The target is a DUF7668 domain-containing protein from Gammaproteobacteria.

Target sequence: MTVPIVKDEETQQPIPTIWRDTIVKIVDAIRFNNIDDFNAIPYVKGVSEKDAEGFQENIEDYGCRLTNLPDATWQSSTCQWMREYWDALIDLYTVEEGESDLALYLRVHEKGQKFEFEVMSIHVG

Starting nanobody, numbered sequentially along the chain: EVQLVESGGGLVKPGGSLRLSCAASGFTFGDYTLAWFRQAPGKEREFVSAIFRVGRTYYADSVKGRFTISRDNAKNSLYLQMNSLRAEDTAVYYCAARSRWYPSGSFEDFGQYWGQGTLVTVSS

This is the structural model for those sequences.
Amino acid sequence: MTVPIVKDEETQQPIPTIWRDTIVKIVDAIRFNNIDDFNAIPYVKGVSEKDAEGFQENIEDYGCRLTNLPDATWQSSTCQWMREYWDALIDLYTVEEGESDLALYLRVHEKGQKFEFEVMSIHVG
Amino acid sequence: EVQLVESGGGLVKPGGSLRLSCAASGFTFGDYTLAWFRQAPGKEREFVSAIFRVGRTYYADSVKGRFTISRDNAKNSLYLQMNSLRAEDTAVYYCAARSRWYPSGSFEDFGQYWGQGTLVTVSS
Repeated sequence: MTVPIVKDEETQQPIPTIWRDTIVKIVDAIRFNNIDDFNAIPYVKGVSEKDAEGFQENIEDYGCRLTNLPDATWQSSTCQWMREYWDALIDLYTVEEGESDLALYLRVHEKGQKFEFEVMSIHVG
Repeated sequence: EVQLVESGGGLVKPGGSLRLSCAASGFTFGDYTLAWFRQAPGKEREFVSAIFRVGRTYYADSVKGRFTISRDNAKNSLYLQMNSLRAEDTAVYYCAARSRWYPSGSFEDFGQYWGQGTLVTVSS
């Protein structure tokens, strides 16, 4: 089932289908702590080594190892239109717990006919 | 309209136990981070415990090992089991909820929604 892009400031929406492949790549790059792979992802704002270290510290503080992003995430992950961009929360999965309280916070910007992704944080939430 | 209502406060002797409850209406707890805070007379409100969407918990050092937070999403309820109570636990206890969209790691600016509080008095 295809999930459309929705601009509604008052409601949360499921993650649009067209964003999902890029989000999977983001999670994989973070999972393997591979900044070169991260910074090679098309339409994803690059991160510094310091930012990448911060992501790893938060995952380490949580105490679990990420898995690949499973299809189950799309049942709970969500986004919301914020007038000029979307905020998105992607529920992360771990080897030890399966579904976890660790989330990837993204900001998604519309640039013409394309979408640009910005990783804001990985946090418990 | 979101409402949080605490119950279960009362007078208890040192070493005793109480269980606080918080019932929510107007939203589904499953999407929220839930917490207990307390405020003793003349003091600032302080963090007691939090529980996240999937079940991860956090406790203030002063209550760790004595208090247990839990949630029952089917009943839309949050609980705080308080054991081995001490005089310094005397306070008004507040239920709070924060949307998972609130990415702050700090508990000090927690409350998007707050209950009215329930008084716990620990006294001989």

All structures and binding outcomes here are computed predictions, not measurements.

In the first step, the Val54Tyr mutant is predicted to bind far less avidly than the starting design, which remains the baseline. Either residue at this CDR2 position lies against the target's Glu99, Ser100 and Asp101, but with tyrosine, the binder's neighboring Arg53 loses its salt bridge to Glu99. The bulky ring may fit this acidic loop poorly, although the contacts do not fully explain so large a drop.

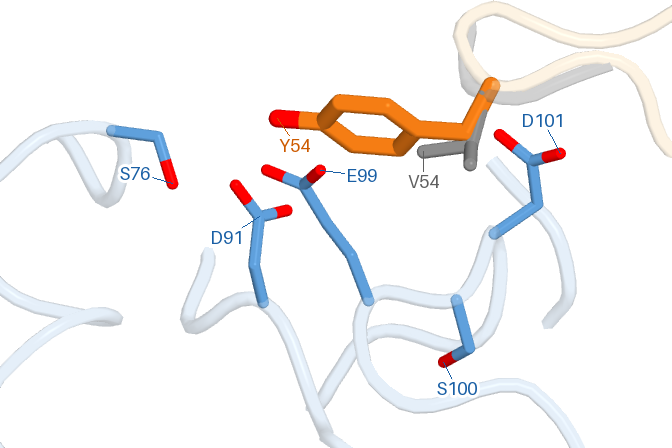
Val54Tyr, with the old side chain in gray, the new one in orange, and target residues including Glu99, Ser100 and Asp101 in blue. Throughout, dashed lines are the polar contacts of just the one model drawn; the discussion ignores those that don't recur across predictions.

Here's the takeaway for Val54Arg with Trp101Phe: predicted binding holds roughly steady. The new Arg54 forms a salt bridge with the target's Glu99 while the binder's Arg53 loses its own, which may amount to an even trade. In CDR3, Phe101 covers much the same target patch as tryptophan. Neither change is kept.

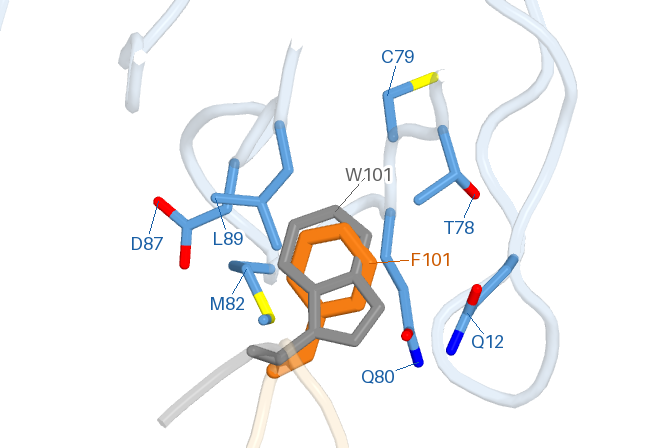
Trp101Phe among target residues including Gln12, Thr78, Gln80, Asp87 and Leu89.

All told, the Pro103Ile variant is expected to bind more strongly than the baseline. Proline at this CDR3 position only grazes the target's His123, whereas isoleucine rests against both His123 and Tyr105. A branched hydrocarbon side chain probably covers these rings more fully. This variant becomes the baseline.

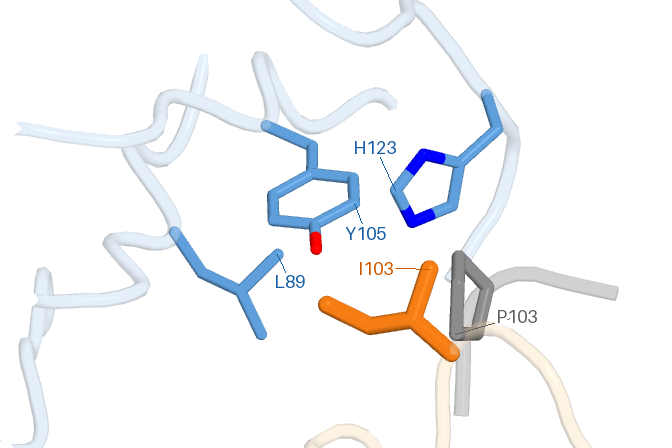
Pro103Ile beside the target's Leu89, Tyr105 and His123.

Trp101Phe on its own appears inconsequential for predicted binding. The smaller ring keeps contact with the target's Gln12, Thr78, Cys79, Asp87 and Leu89, and exchanges Ala88 for Gln80. The binder's Arg56 and Arg100 also gain hydrogen bonds, without a clear net benefit. This patch seems to accept either aromatic residue, and Trp101 stays.

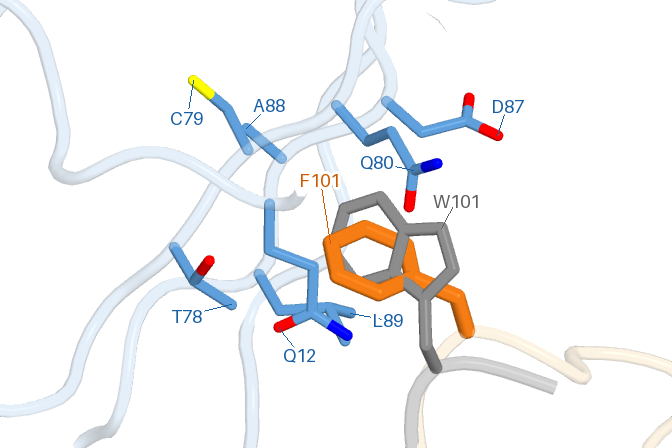
Trp101Phe with target residues including Thr78, Gln80, Ala88 and Leu89.

The Gly30Ser and Ser104Pro double mutant is predicted to bind much as the baseline does. Position 30, in CDR1, has no lasting contact with the target either way. Pro104, in CDR3, reaches the target's His123, which serine does not, so an added contact need not bring an improvement. The baseline is unchanged.

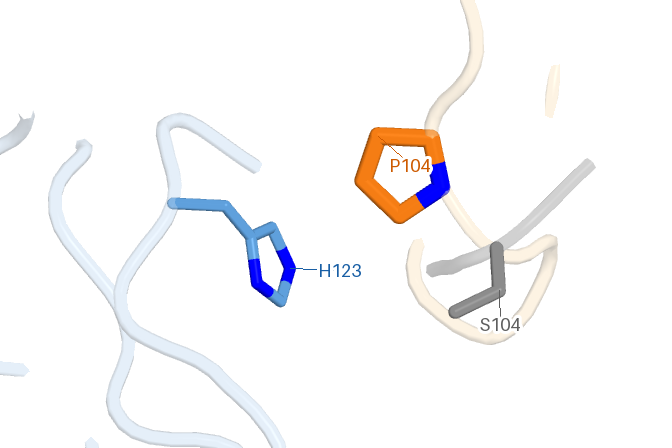
Ser104Pro near the target's His123, with the old binder superimposed on the new pose.

For Arg53Gly with Gly55Glu, the takeaway is that predicted binding deteriorates sharply. In the baseline, Arg53 forms salt bridges with the target's Asp91 and Glu99, and both CDR2 positions hydrogen-bond to its Asp101 through their backbones. The variant cannot be placed reliably, so its contacts are unknown. Removing a positive charge and adding a negative one plausibly works against this acidic surface, and the pair is dropped.

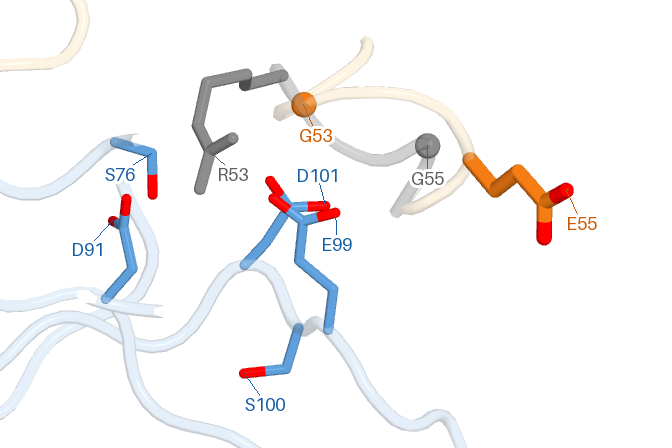
Arg53Gly and Gly55Glu overlaid on the earlier design's pose, near the target's Asp91, Glu99 and Asp101.

All told, the variant with Arg56Lys and Tyr58Asn binds far more weakly in the prediction. Within CDR2, Lys56 preserves arginine's contacts with the target's Tyr62 and Asp101 but loses the salt bridge to Glu97. Asn58 gives up tyrosine's light touch on the target's Val124. Arginine's reach and broad charged tip may matter beyond charge alone, though this step cannot separate the two changes. Both are set aside.

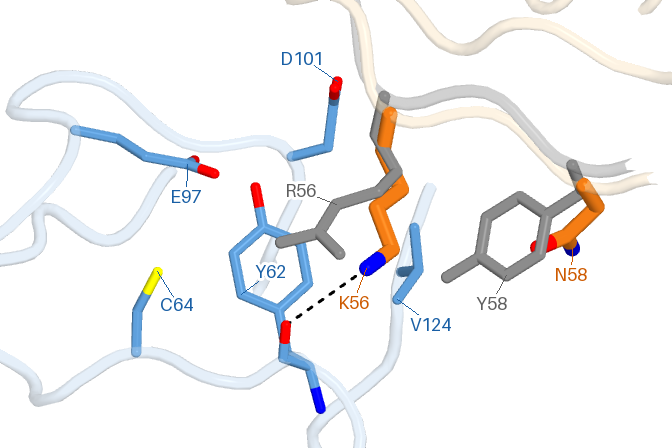
Arg56Lys and Tyr58Asn with target residues including Tyr62, Glu97, Asp101 and Val124.

Phe52His with Arg53Asn appears highly detrimental to predicted binding. In the baseline, Phe52 of CDR2 lies against the target's Asp101, Val124 and Gly125, next to the salt bridges made by the binder's Arg53. No dependable binding arrangement emerges for the variant. A more polar ring, the missing charge or both could be responsible, and the baseline stands.

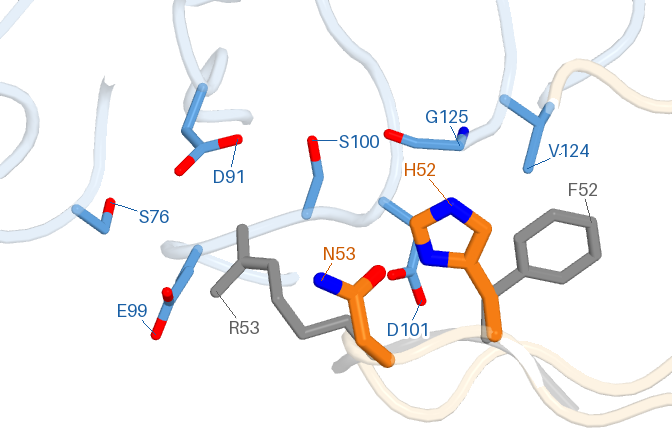
Phe52His and Arg53Asn overlaid on the earlier design's pose, near the target's Asp91, Glu99, Asp101 and Val124.

The Gly30Ser and Gly55Arg mutant is expected to bind more avidly than the baseline. Arg55 keeps the backbone hydrogen bond to the target's Asp101, adds a salt bridge to Glu97, and hydrogen-bonds to the backbones of Glu97 and Glu99. Meanwhile, the binder's Arg53 loses its bridge to Glu99. Ser30 still makes no lasting contact, so the arginine is the likelier contributor, although it is not tested alone. Both changes join the baseline.

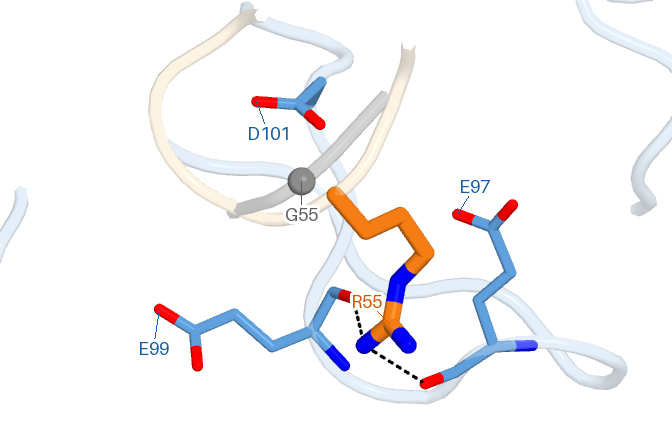
Gly55Arg beside the target's Glu97, Glu99 and Asp101.

Here's the takeaway for Arg53His with Arg56Leu: computed binding deteriorates severely. The baseline's arginines pair with the target's Asp91 and Glu97, respectively, and the variant has no trustworthy placement. Histidine is mostly neutral and leucine is nonpolar, so neither is likely to replace those salt bridges. Both arginines stay.

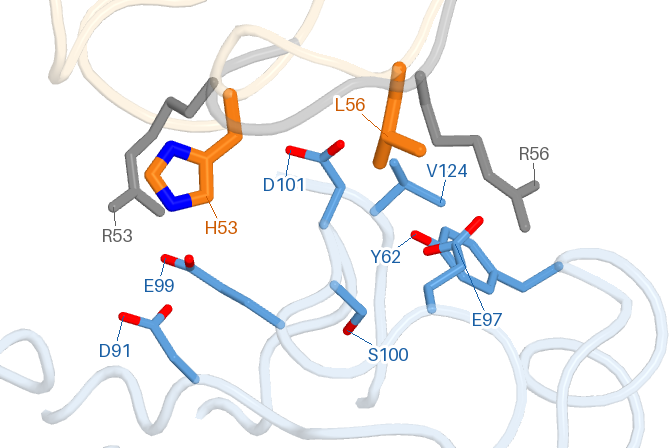
Arg53His and Arg56Leu overlaid on the earlier design's pose, near the target's Tyr62, Asp91, Glu97 and Asp101.

Overall, the Arg53Trp and Tyr58Phe variant is predicted to bind much more weakly. Tryptophan cannot reproduce arginine's salt bridge to the target's Asp91, while phenylalanine removes only a hydroxyl from a residue that brushes the target's Val124. Position 53 is therefore the stronger suspect, but the modelled complex is too uncertain to confirm this. The pair is discarded.

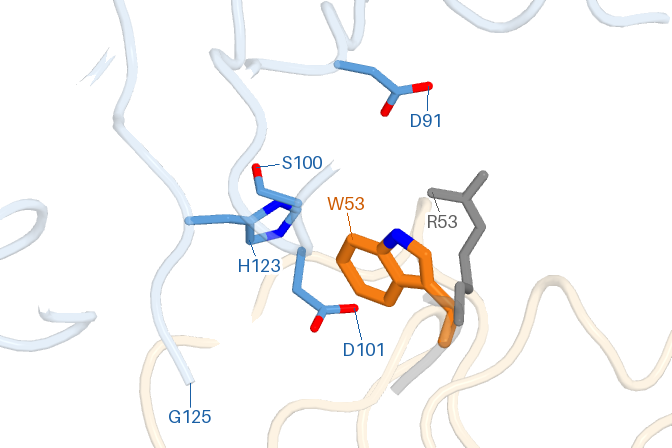
Arg53Trp with target residues including Asp91, Asp101, His123 and Gly125.

Arg55His with Arg56Phe appears very harmful to modelled binding. His55 still hydrogen-bonds to the target's Glu97, and Phe56 sits against its Tyr62, Asp101 and Val124. However, the salt bridges to Glu97 disappear, as do the arginines' hydrogen bonds to the target's backbone. Ring packing seems a poor substitute for these polar interactions, and neither change is kept.

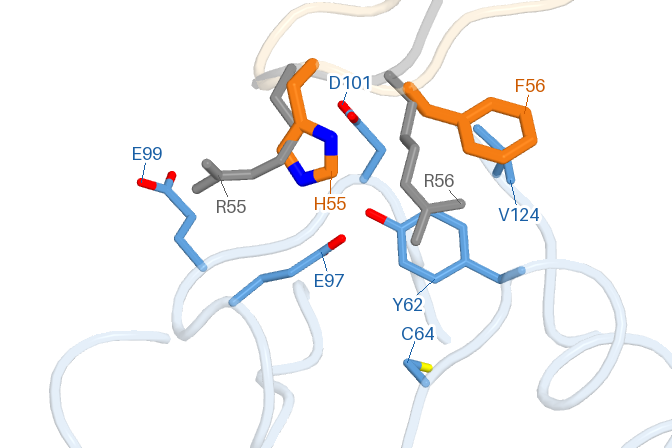
Arg55His and Arg56Phe with target residues including Tyr62, Glu97, Asp101 and Val124.

The Arg56His and Arg100Ser mutant is expected to bind far less avidly than the baseline. Before the changes, Arg56 pairs with the target's Glu97, while Arg100 of CDR3 pairs with its Asp91 and leans on Leu89. Afterward, the binder's position is unresolved, possibly because both loops lose a charged anchor. The baseline is retained.

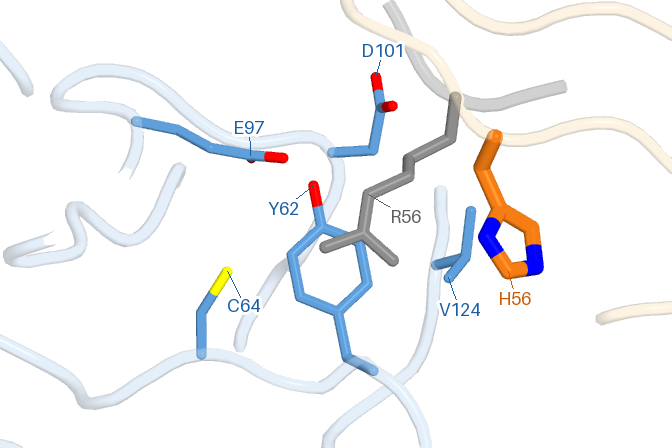
Arg56His with target residues including Tyr62, Glu97 and Asp101.

The takeaway for Thr33Ala with Val54Arg is that predicted binding improves. Arg54 retains valine's contacts and adds salt bridges to the target's Asp91 and Glu99. Elsewhere, the binder's Arg98 and Arg100 gain hydrogen bonds to the target's backbone at Val124 and Ser76, respectively, and the binder's Trp101 reaches target Gln80, while binder Arg55 lets go of target Glu97.

Position 33, in CDR1, has no lasting target contact before or after, but an indirect effect is possible. Val54Arg brings no clear gain alongside Trp101Phe in the second step, so its value may depend on the surrounding residues. The credit belongs to the pair, and both enter the baseline.

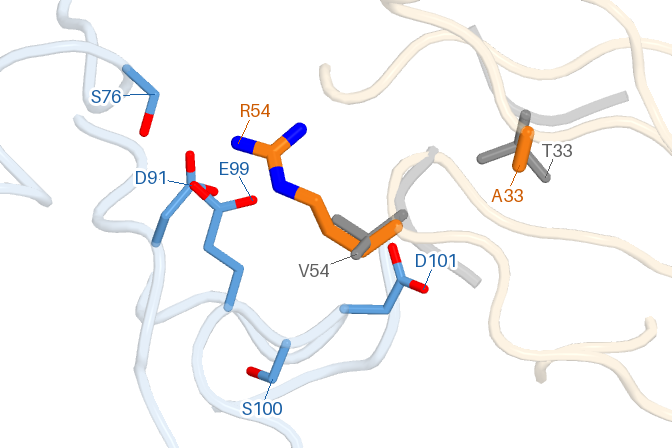
Val54Arg and Thr33Ala with target residues including Asp91, Glu99 and Asp101.

All told, the Phe52Trp and Arg100Ala variant is computed to bind far more weakly. Trp52 touches the same target residues as phenylalanine. Ala100 picks up contacts with the target's His123 and Gly125 but loses those with Ser76, Leu89 and Asp91. The binder's Arg98 and Trp101 also disengage from target Val124 and Gln12, respectively. Losing the arginine is the more apparent explanation, though the larger ring may contribute. Neither change is adopted.

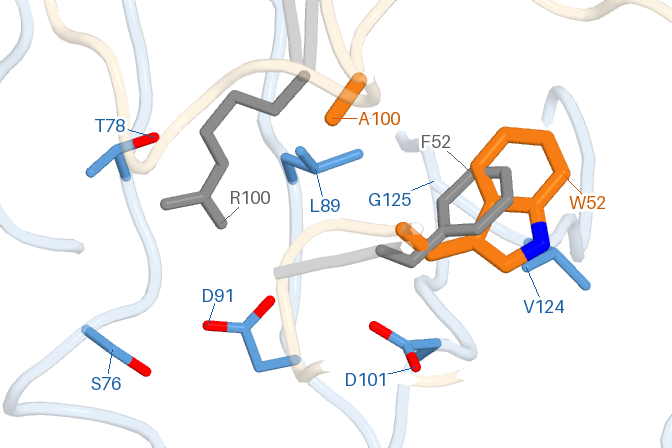
Arg100Ala and Phe52Trp with target residues including Ser76, Leu89, Asp91 and Val124.

Arg100Gly alone appears strongly detrimental to predicted binding. Glycine has no side chain to reach the target's Ser76, Leu89 or Asp91, and it may also loosen CDR3. No reliable complex is predicted. Because this change is isolated, it shows that position 100 matters in its own right, and arginine is kept.

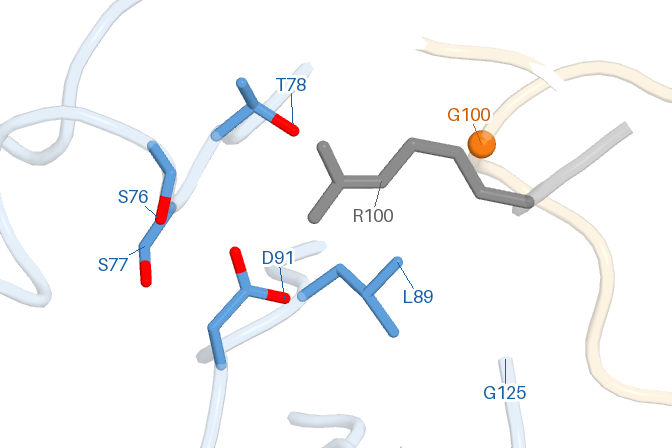
Arg100Gly with target residues including Ser76, Leu89 and Asp91.

The best design of the series carries Gly30Ser, Thr33Ala, Val54Arg, Gly55Arg and Pro103Ile. Its interface is modelled with confidence, and it is predicted to bind far better than the start.

Final sequence: EVQLVESGGGLVKPGGSLRLSCAASGFTFSDYALAWFRQAPGKEREFVSAIFRRRRTYYADSVKGRFTISRDNAKNSLYLQMNSLRAEDTAVYYCAARSRWYISGSFEDFGQYWGQGTLVTVSS

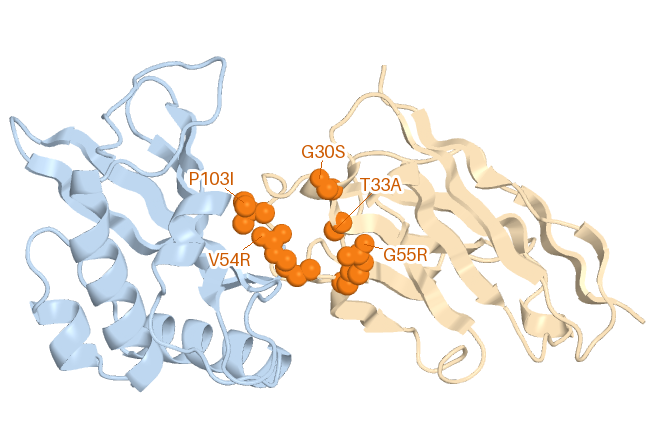
The whole final complex, with the target in pale blue, the binder in pale orange and side chains that differ from the start as orange spheres.

Against this target, the predictions favor arginines facing the acidic surface formed by Asp91, Glu97, Glu99 and Asp101. The binder's Arg53, Arg54 and Arg100 pair with target Asp91, Arg54 also pairs with Glu99, and Arg56 pairs with Glu97. The backbone of binder residues 53 to 56 holds target Asp101. Support is most direct for Arg100, since the other arginines are added or removed only in paired changes, and Arg55 ends with just its backbone contact.

Around these charges, the predictions favor hydrophobic packing: the binder's Phe52 against the target's Val124 and Gly125, tryptophan or phenylalanine at 101 over the target's Thr78 and Leu89, and isoleucine at 103 against its Tyr105 and His123. They disfavor tyrosine at binder position 54 and every tested variant that removes Arg53, Arg56 or Arg100, including one that adds glutamate at 55 and even one that preserves the charge at 56 with lysine.